User: The target is a DUF2794 domain-containing protein from Alphaproteobacteria, possibly a single domain of it, and the binder is a nanobody.

Target sequence: MQLIKSKAINYNDKDKVFFSKKELQIILQLYSKQVSCGTCRDYSIDNIKKKAVFSFFKSTFDKPLFQIEKKKDAKNILSFQFNLTYKQKIIETNVSITKILRRLDKRFEFFNKNKKG

Starting nanobody: QVQLQESGGGTVQPGGSLKLSCSAAPETFSKLEVMGWFRQAPGQEREFVAGIFRIGDIPYYADSVKGRFTISRDNAMNAVYLQMNSVKAEDTAVYYCAAQPLGSGRFGFSRVAYWGQGTQVTVSS

This is the structural model for those sequences.
Amino acid sequence: MQLIKSKAINYNDKDKVFFSKKELQIILQLYSKQVSCGTCRDYSIDNIKKKAVFSFFKSTFDKPLFQIEKKKDAKNILSFQFNLTYKQKIIETNVSITKILRRLDKRFEFFNKNKKG
Amino acid sequence: QVQLQESGGGTVQPGGSLKLSCSAAPETFSKLEVMGWFRQAPGQEREFVAGIFRIGDIPYYADSVKGRFTISRDNAMNAVYLQMNSVKAEDTAVYYCAAQPLGSGRFGFSRVAYWGQGTQVTVSS
């Protein structure tokens, strides 16, 4: 009799990553600022099995201008890290969403100053 | 055809309060992912005021109204409300309810699928 050992059923609910309500509120507040000044017109929120992604869109543009990724920290599985992405390239990584958002806010300020030229 | 019914507009004194509502039929309301308000003053483009995200009832606001306006969602009444406090002359505008259905994965001004007809808010002494 040949026994084929099935892999243990790993329920991935513990591996799912979501932005918290507080995180979403501060992200959406920054988004709303960019809507008000015309820099952004759309956003998306995606929960892919191991990370959460908030995407900022300039208009009907198919690719996001900026993205914030939240995923578990590879060095400490009890904590999270955040990536800031500009046009699909990671430009900042930090365990503090506040530092990521401060960086993003400065990137928007620079972007907004130069969109007139 | 989605019909958004706005109400609550009118004239209010500076520093006063006004509450706007936006409702839809129950079967329509249950399919909306984001609802909110834009406003348009004479000679200006329509600008974002406030929105509320269905999951978690998460509100977000334009800087010009944060701390003065509160958006809320009432699923029993199939409605979204904009409580306007400490109103200013610059709040004078036609206020439009805006809504976007489930399913697109993207939300925002360019994805607004349904607009109300607008309700006038006038701040005057």

How does this design sit on the target?

Expert: All structures and binding outcomes here are computed, with none measured at the bench. Numbering runs sequentially along each chain, without an antibody scheme.

The binder's CDR3 lies along a target strand, with Phe107 and Phe109 pairing backbones with, and resting against, target Tyr43 and Arg41 respectively. Binder Ser110 hydrogen-bonds to target Asp42, while binder Arg106 meets target Ser44, Phe57 and the backbone of Asp62. In CDR2, Phe53 touches target Tyr43, and Ile58 leans on Leu24 and Gln25 of a target helix. The backbone of framework Tyr61 bonds to target Ser32.

User: What does P59T do in CDR2?

Expert: The modelled interface improves, making this the best design so far. Neither proline nor threonine holds a target contact here, but binder Arg106 gains a salt bridge to target Asp42 and a hydrogen bond to the backbone of Ser59. Removing proline's backbone constraint may let the binder settle differently.

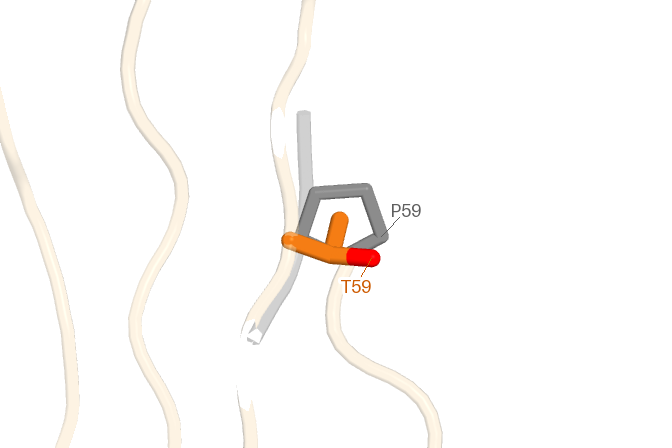
P59T with the old binder laid onto the new pose, old side chain gray and new orange; target residues, blue in these close-ups, are too distant to appear. Here and below, any dashes link polar atoms that lie close in one sampled model; the text goes by what most predictions agree on, which may be fewer bonds.

User: And F109E in CDR3?

Expert: Computed binding goes down sharply, with no reliable pose. Phenylalanine lies against target Arg41, and its backbone bonds to Arg41 and Asp42. Glutamate could in principle pair with arginine, but that apparently cannot replace a broad ring.

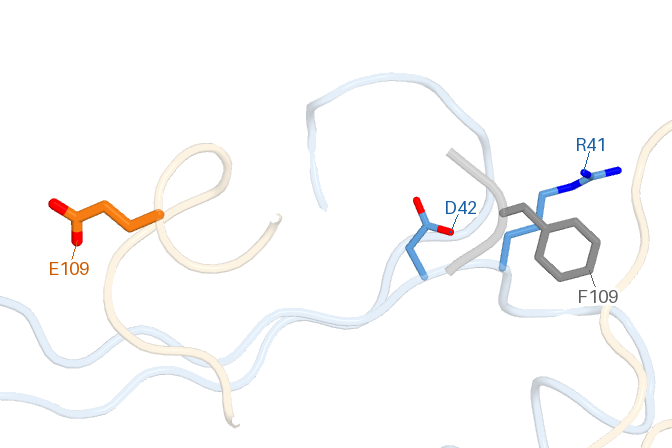
F109E laid onto the earlier pose, with target Arg41 and Asp42.

User: How does E33L fare in CDR1?

Expert: It outperforms by a wide margin in silico and is carried forward. Glutamate has no lasting contact, whereas leucine nestles against target Tyr43. A hydrophobic side chain probably suits that ring better than a charge that is costly to bury. The gain comes despite binder Tyr60 losing touch with target Tyr31.

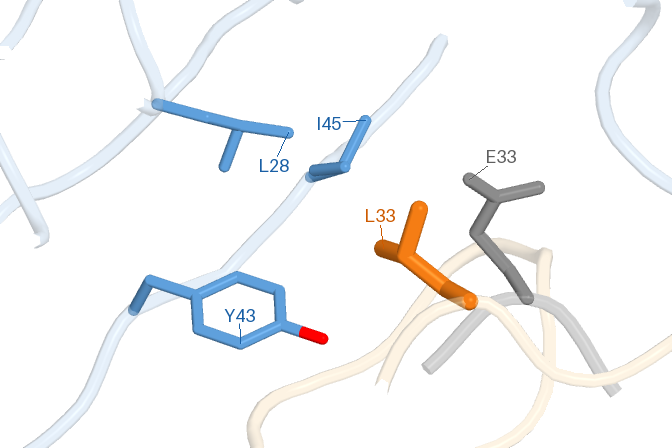
E33L with target Leu28, Tyr43 and Ile45.

User: What about R54K in CDR2?

Expert: Computed binding is essentially unchanged, so Arg54 stays. Both residues are positively charged, and neither engages the target steadily.

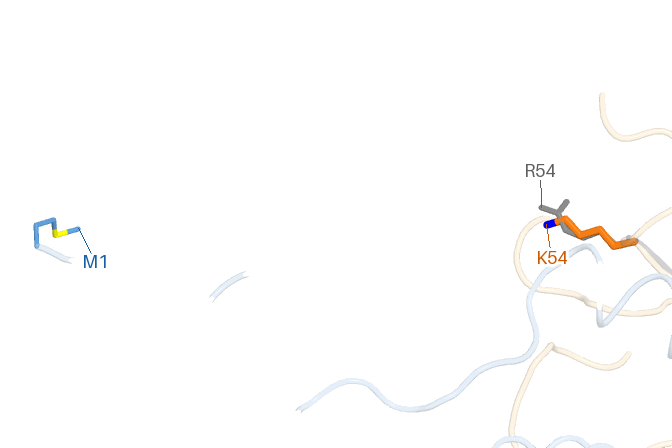
R54K with target Met1.

User: What happens with I58Y, in the same loop?

Expert: The modelled interface deteriorates badly, and the binder has no dependable placement. In the best design so far, Ile58 fits against Gln25, Leu28 and Gln29 on the target helix. Tyrosine's long, flat side chain may be too bulky there.

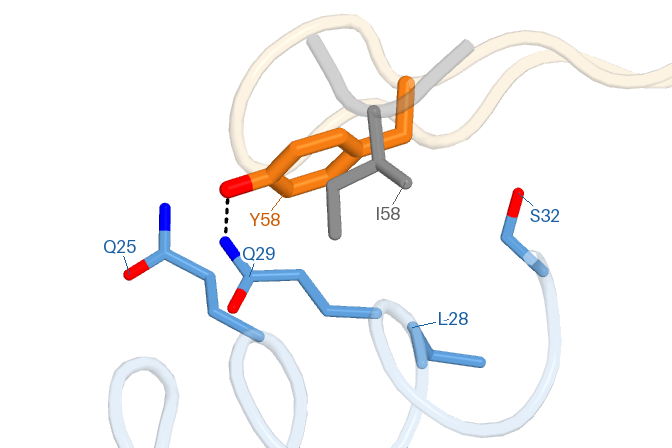
I58Y with target Gln25, Leu28, Gln29 and Ser32.

User: And I58N?

Expert: This variant also underperforms heavily in silico, again without a credible pose. Asparagine is near isoleucine in size but polar, a poor partner for target Leu28. Together, the two substitutions suggest that this position needs both compactness and hydrophobicity.

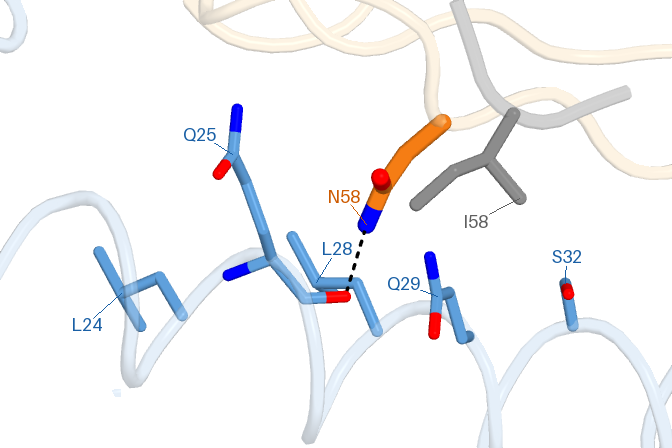
I58N with target Leu24, Gln25, Leu28, Gln29 and Ser32.

User: What comes of T28I+F109Y+R111K?

Expert: Computed binding goes up, and all three edits join the best design so far. Binder positions 28 in CDR1 and 111 in CDR3 have no stable contact before or after. Tyr109 keeps the packing on target Arg41 and the backbone bond to Asp42, but gives up phenylalanine's contact with Val35 and backbone pairing with Arg41. Binder Gly105 also loses its backbone pairing with target Ile45. These contacts don't explain the gain, and no single edit can be credited.

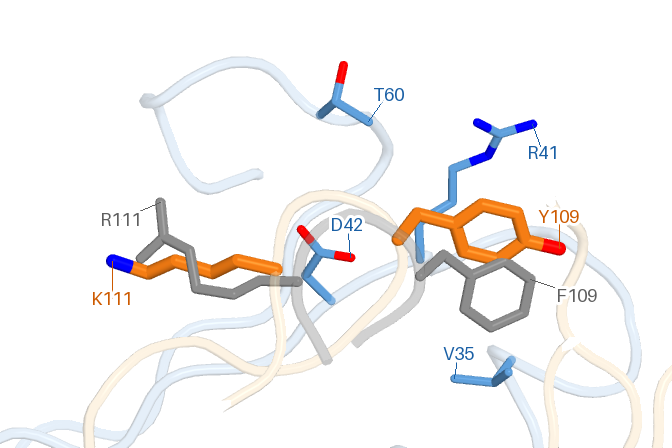
F109Y+R111K with target Val35, Arg41, Asp42 and Thr60.

User: What does F53D do in CDR2?

Expert: It causes a steep fall in computed binding and leaves the pose uncertain. Phe53 sits among target Leu28, Tyr31 and Tyr43, bridging helix and strand. Aspartate removes the ring and brings charge into a largely hydrophobic patch, both likely costs.

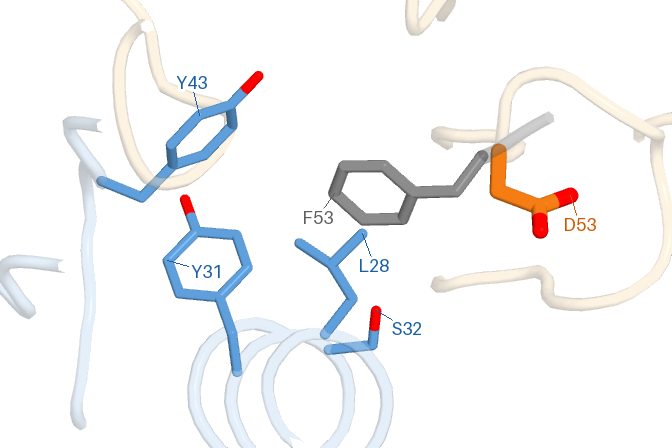
F53D laid onto the earlier pose, with target Leu28, Tyr31, Ser32 and Tyr43.

User: How about S110T in CDR3?

Expert: The variant performs about equally in silico, and Ser110 is retained. Threonine also carries a hydroxyl and preserves the backbone and side-chain bonds to target Asp42. Serine's contact with target Thr60 disappears, as do binder Arg106's bond to that residue and binder Leu33's packing on target Tyr43, at no evident net cost.

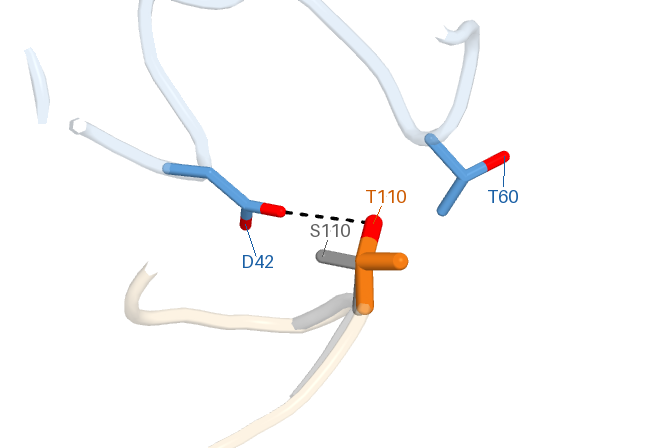
S110T with target Asp42 and Thr60.

User: And G108K, in that loop too?

Expert: The modelled interface deteriorates severely, with no trustworthy pose. Gly108 only grazes target Arg41 and Asp42, but lies between residues that grip the strand. Lysine may find no room, or the loop may need a backbone shape that favors glycine.

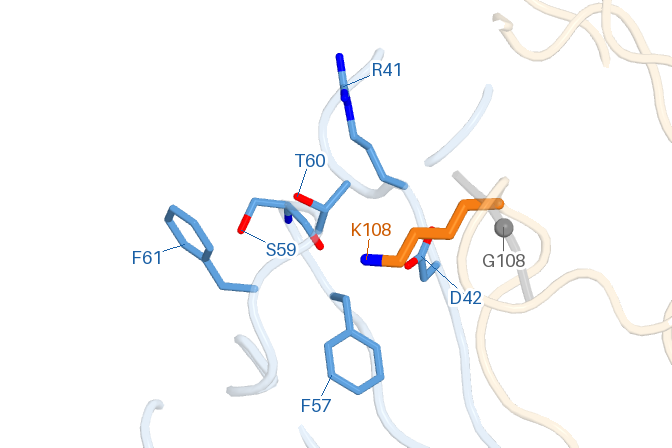
G108K laid onto the earlier pose, with target Arg41, Asp42, Phe57, Ser59, Thr60 and Phe61.

User: What is the result of G105I, also in CDR3?

Expert: Computed binding drops a long way. Like glycine, isoleucine merely brushes target Tyr43, Ser44 and Ile45, but the pose moves. In CDR2, Phe53 loses target Tyr31, Ile55 loses Gln25, and Ile58 loses Gln29. A branched side chain here seems to dislodge the binder from the helix.

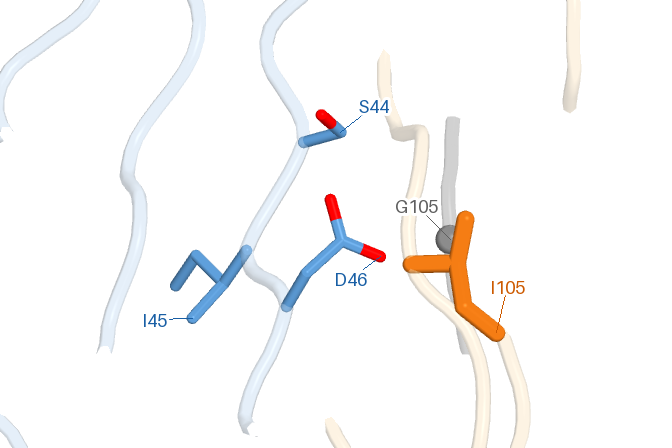
G105I with target Ser44, Ile45 and Asp46.

User: What about Y109K?

Expert: It greatly underperforms the best design so far in silico. Lysine keeps neither tyrosine's packing on target Arg41 nor its backbone bond to Asp42. Binder Leu33, Phe48 and Tyr61 also let go of target Tyr43, Val35 and Ser36, respectively. New contacts from binder Tyr60, Lys66 and Gly105 to target Tyr31, Ser36 and Ile45 do not compensate. Since either charge fares poorly at 109, the aromatic ring is probably what matters.

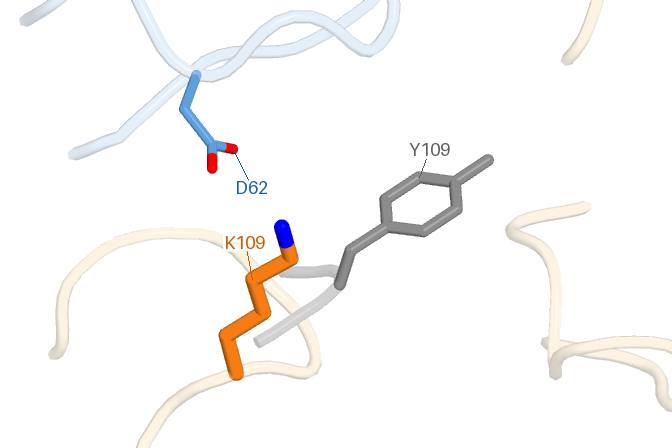
Y109K with the old binder laid onto the new pose, showing target Asp62.

User: How does R106Y turn out in CDR3?

Expert: Computed binding plunges, and no convincing pose emerges. Arg106 lies against target Asp42 and Phe57, forms a salt bridge with Asp42, and bonds to the backbones of Ser59 and Thr60. Tyrosine offers a packing surface, but lacks the charge and spread of hydrogen-bond donors that this network appears to need.

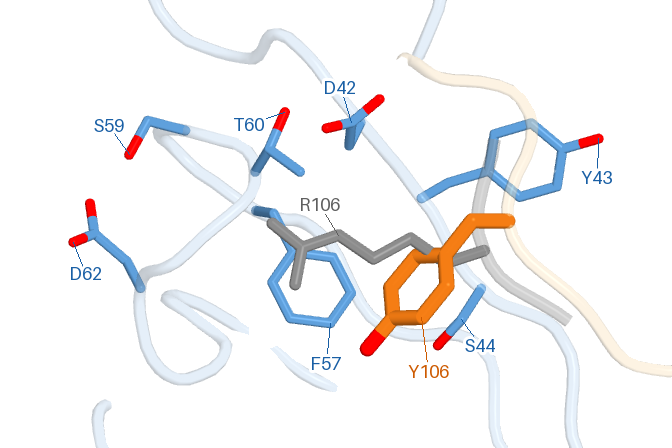
R106Y with target Asp42, Tyr43, Ser44, Phe57, Ser59, Thr60 and Asp62.

User: And I55L in CDR2?

Expert: The modelled interface deteriorates greatly. Isoleucine rests on target Leu24 and Gln25, while leucine makes no sustained contact, and binder Leu33 slips off target Tyr43. The two are isomers, so where the side chain branches is the likely issue.

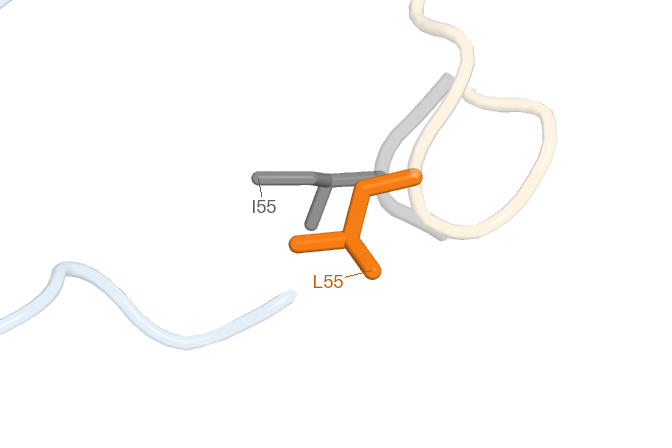
I55L with the old binder laid onto the new pose and no target residue near enough to draw.

User: What does F107Y do in CDR3?

Expert: Computed binding goes down steeply. Tyrosine maintains both the backbone pairing and the packing with target Tyr43, and only binder Ser110's contact with target Thr60 is lost. The added hydroxyl may be poorly accommodated, but the contacts don't account for so large a drop.

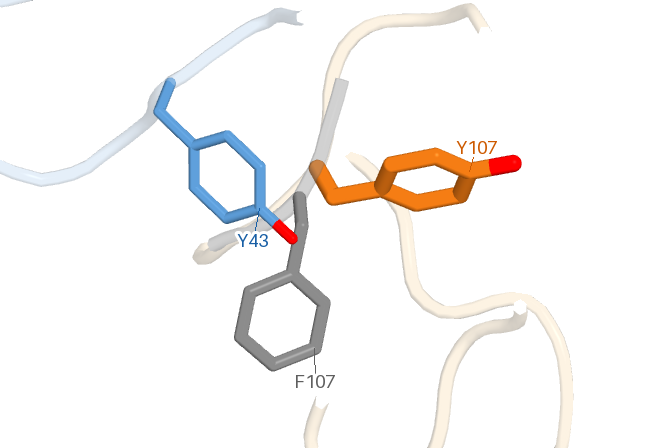
F107Y with target Tyr43.

User: Which design is best overall?

Expert: The one carrying T28I+E33L+P59T+F109Y+R111K. It far outperforms the start in silico and has a confidently predicted interface, though real binding remains unknown.

Final nanobody: QVQLQESGGGTVQPGGSLKLSCSAAPEIFSKLLVMGWFRQAPGQEREFVAGIFRIGDITYYADSVKGRFTISRDNAMNAVYLQMNSVKAEDTAVYYCAAQPLGSGRFGYSKVAYWGQGTQVTVSS

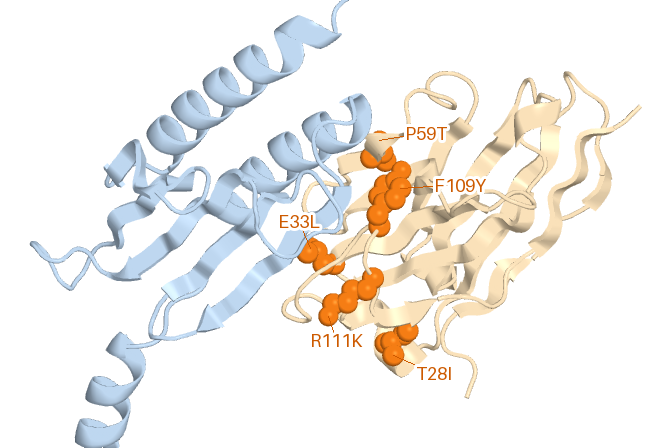
The final complex, target pale blue and binder pale orange, with side chains that differ from the start as orange spheres.

User: What does this target want from a binder?

Expert: The predictions favor a binder that covers the helix and neighboring strand together. On the helix side, they favor isoleucine at binder 55 and 58, against target Leu24, Gln25, Leu28 and Gln29. Phe53 bridges to target Tyr43, which also welcomes a hydrophobic leucine at binder 33.

Along the strand, they favor arginine at binder 106 and a small hydroxyl side chain at 110, both facing target Asp42. Phenylalanine suits binder 107, against target Tyr43, and an aromatic ring suits 109, against target Arg41. Threonine is preferred to proline at binder 59, apparently indirectly.

They disfavor charge at binder 53 or 109, bulk in place of Gly105 or Gly108, a large or polar residue at 58, and loss of Arg106. Even conservative edits such as I55L and F107Y carry a large predicted cost.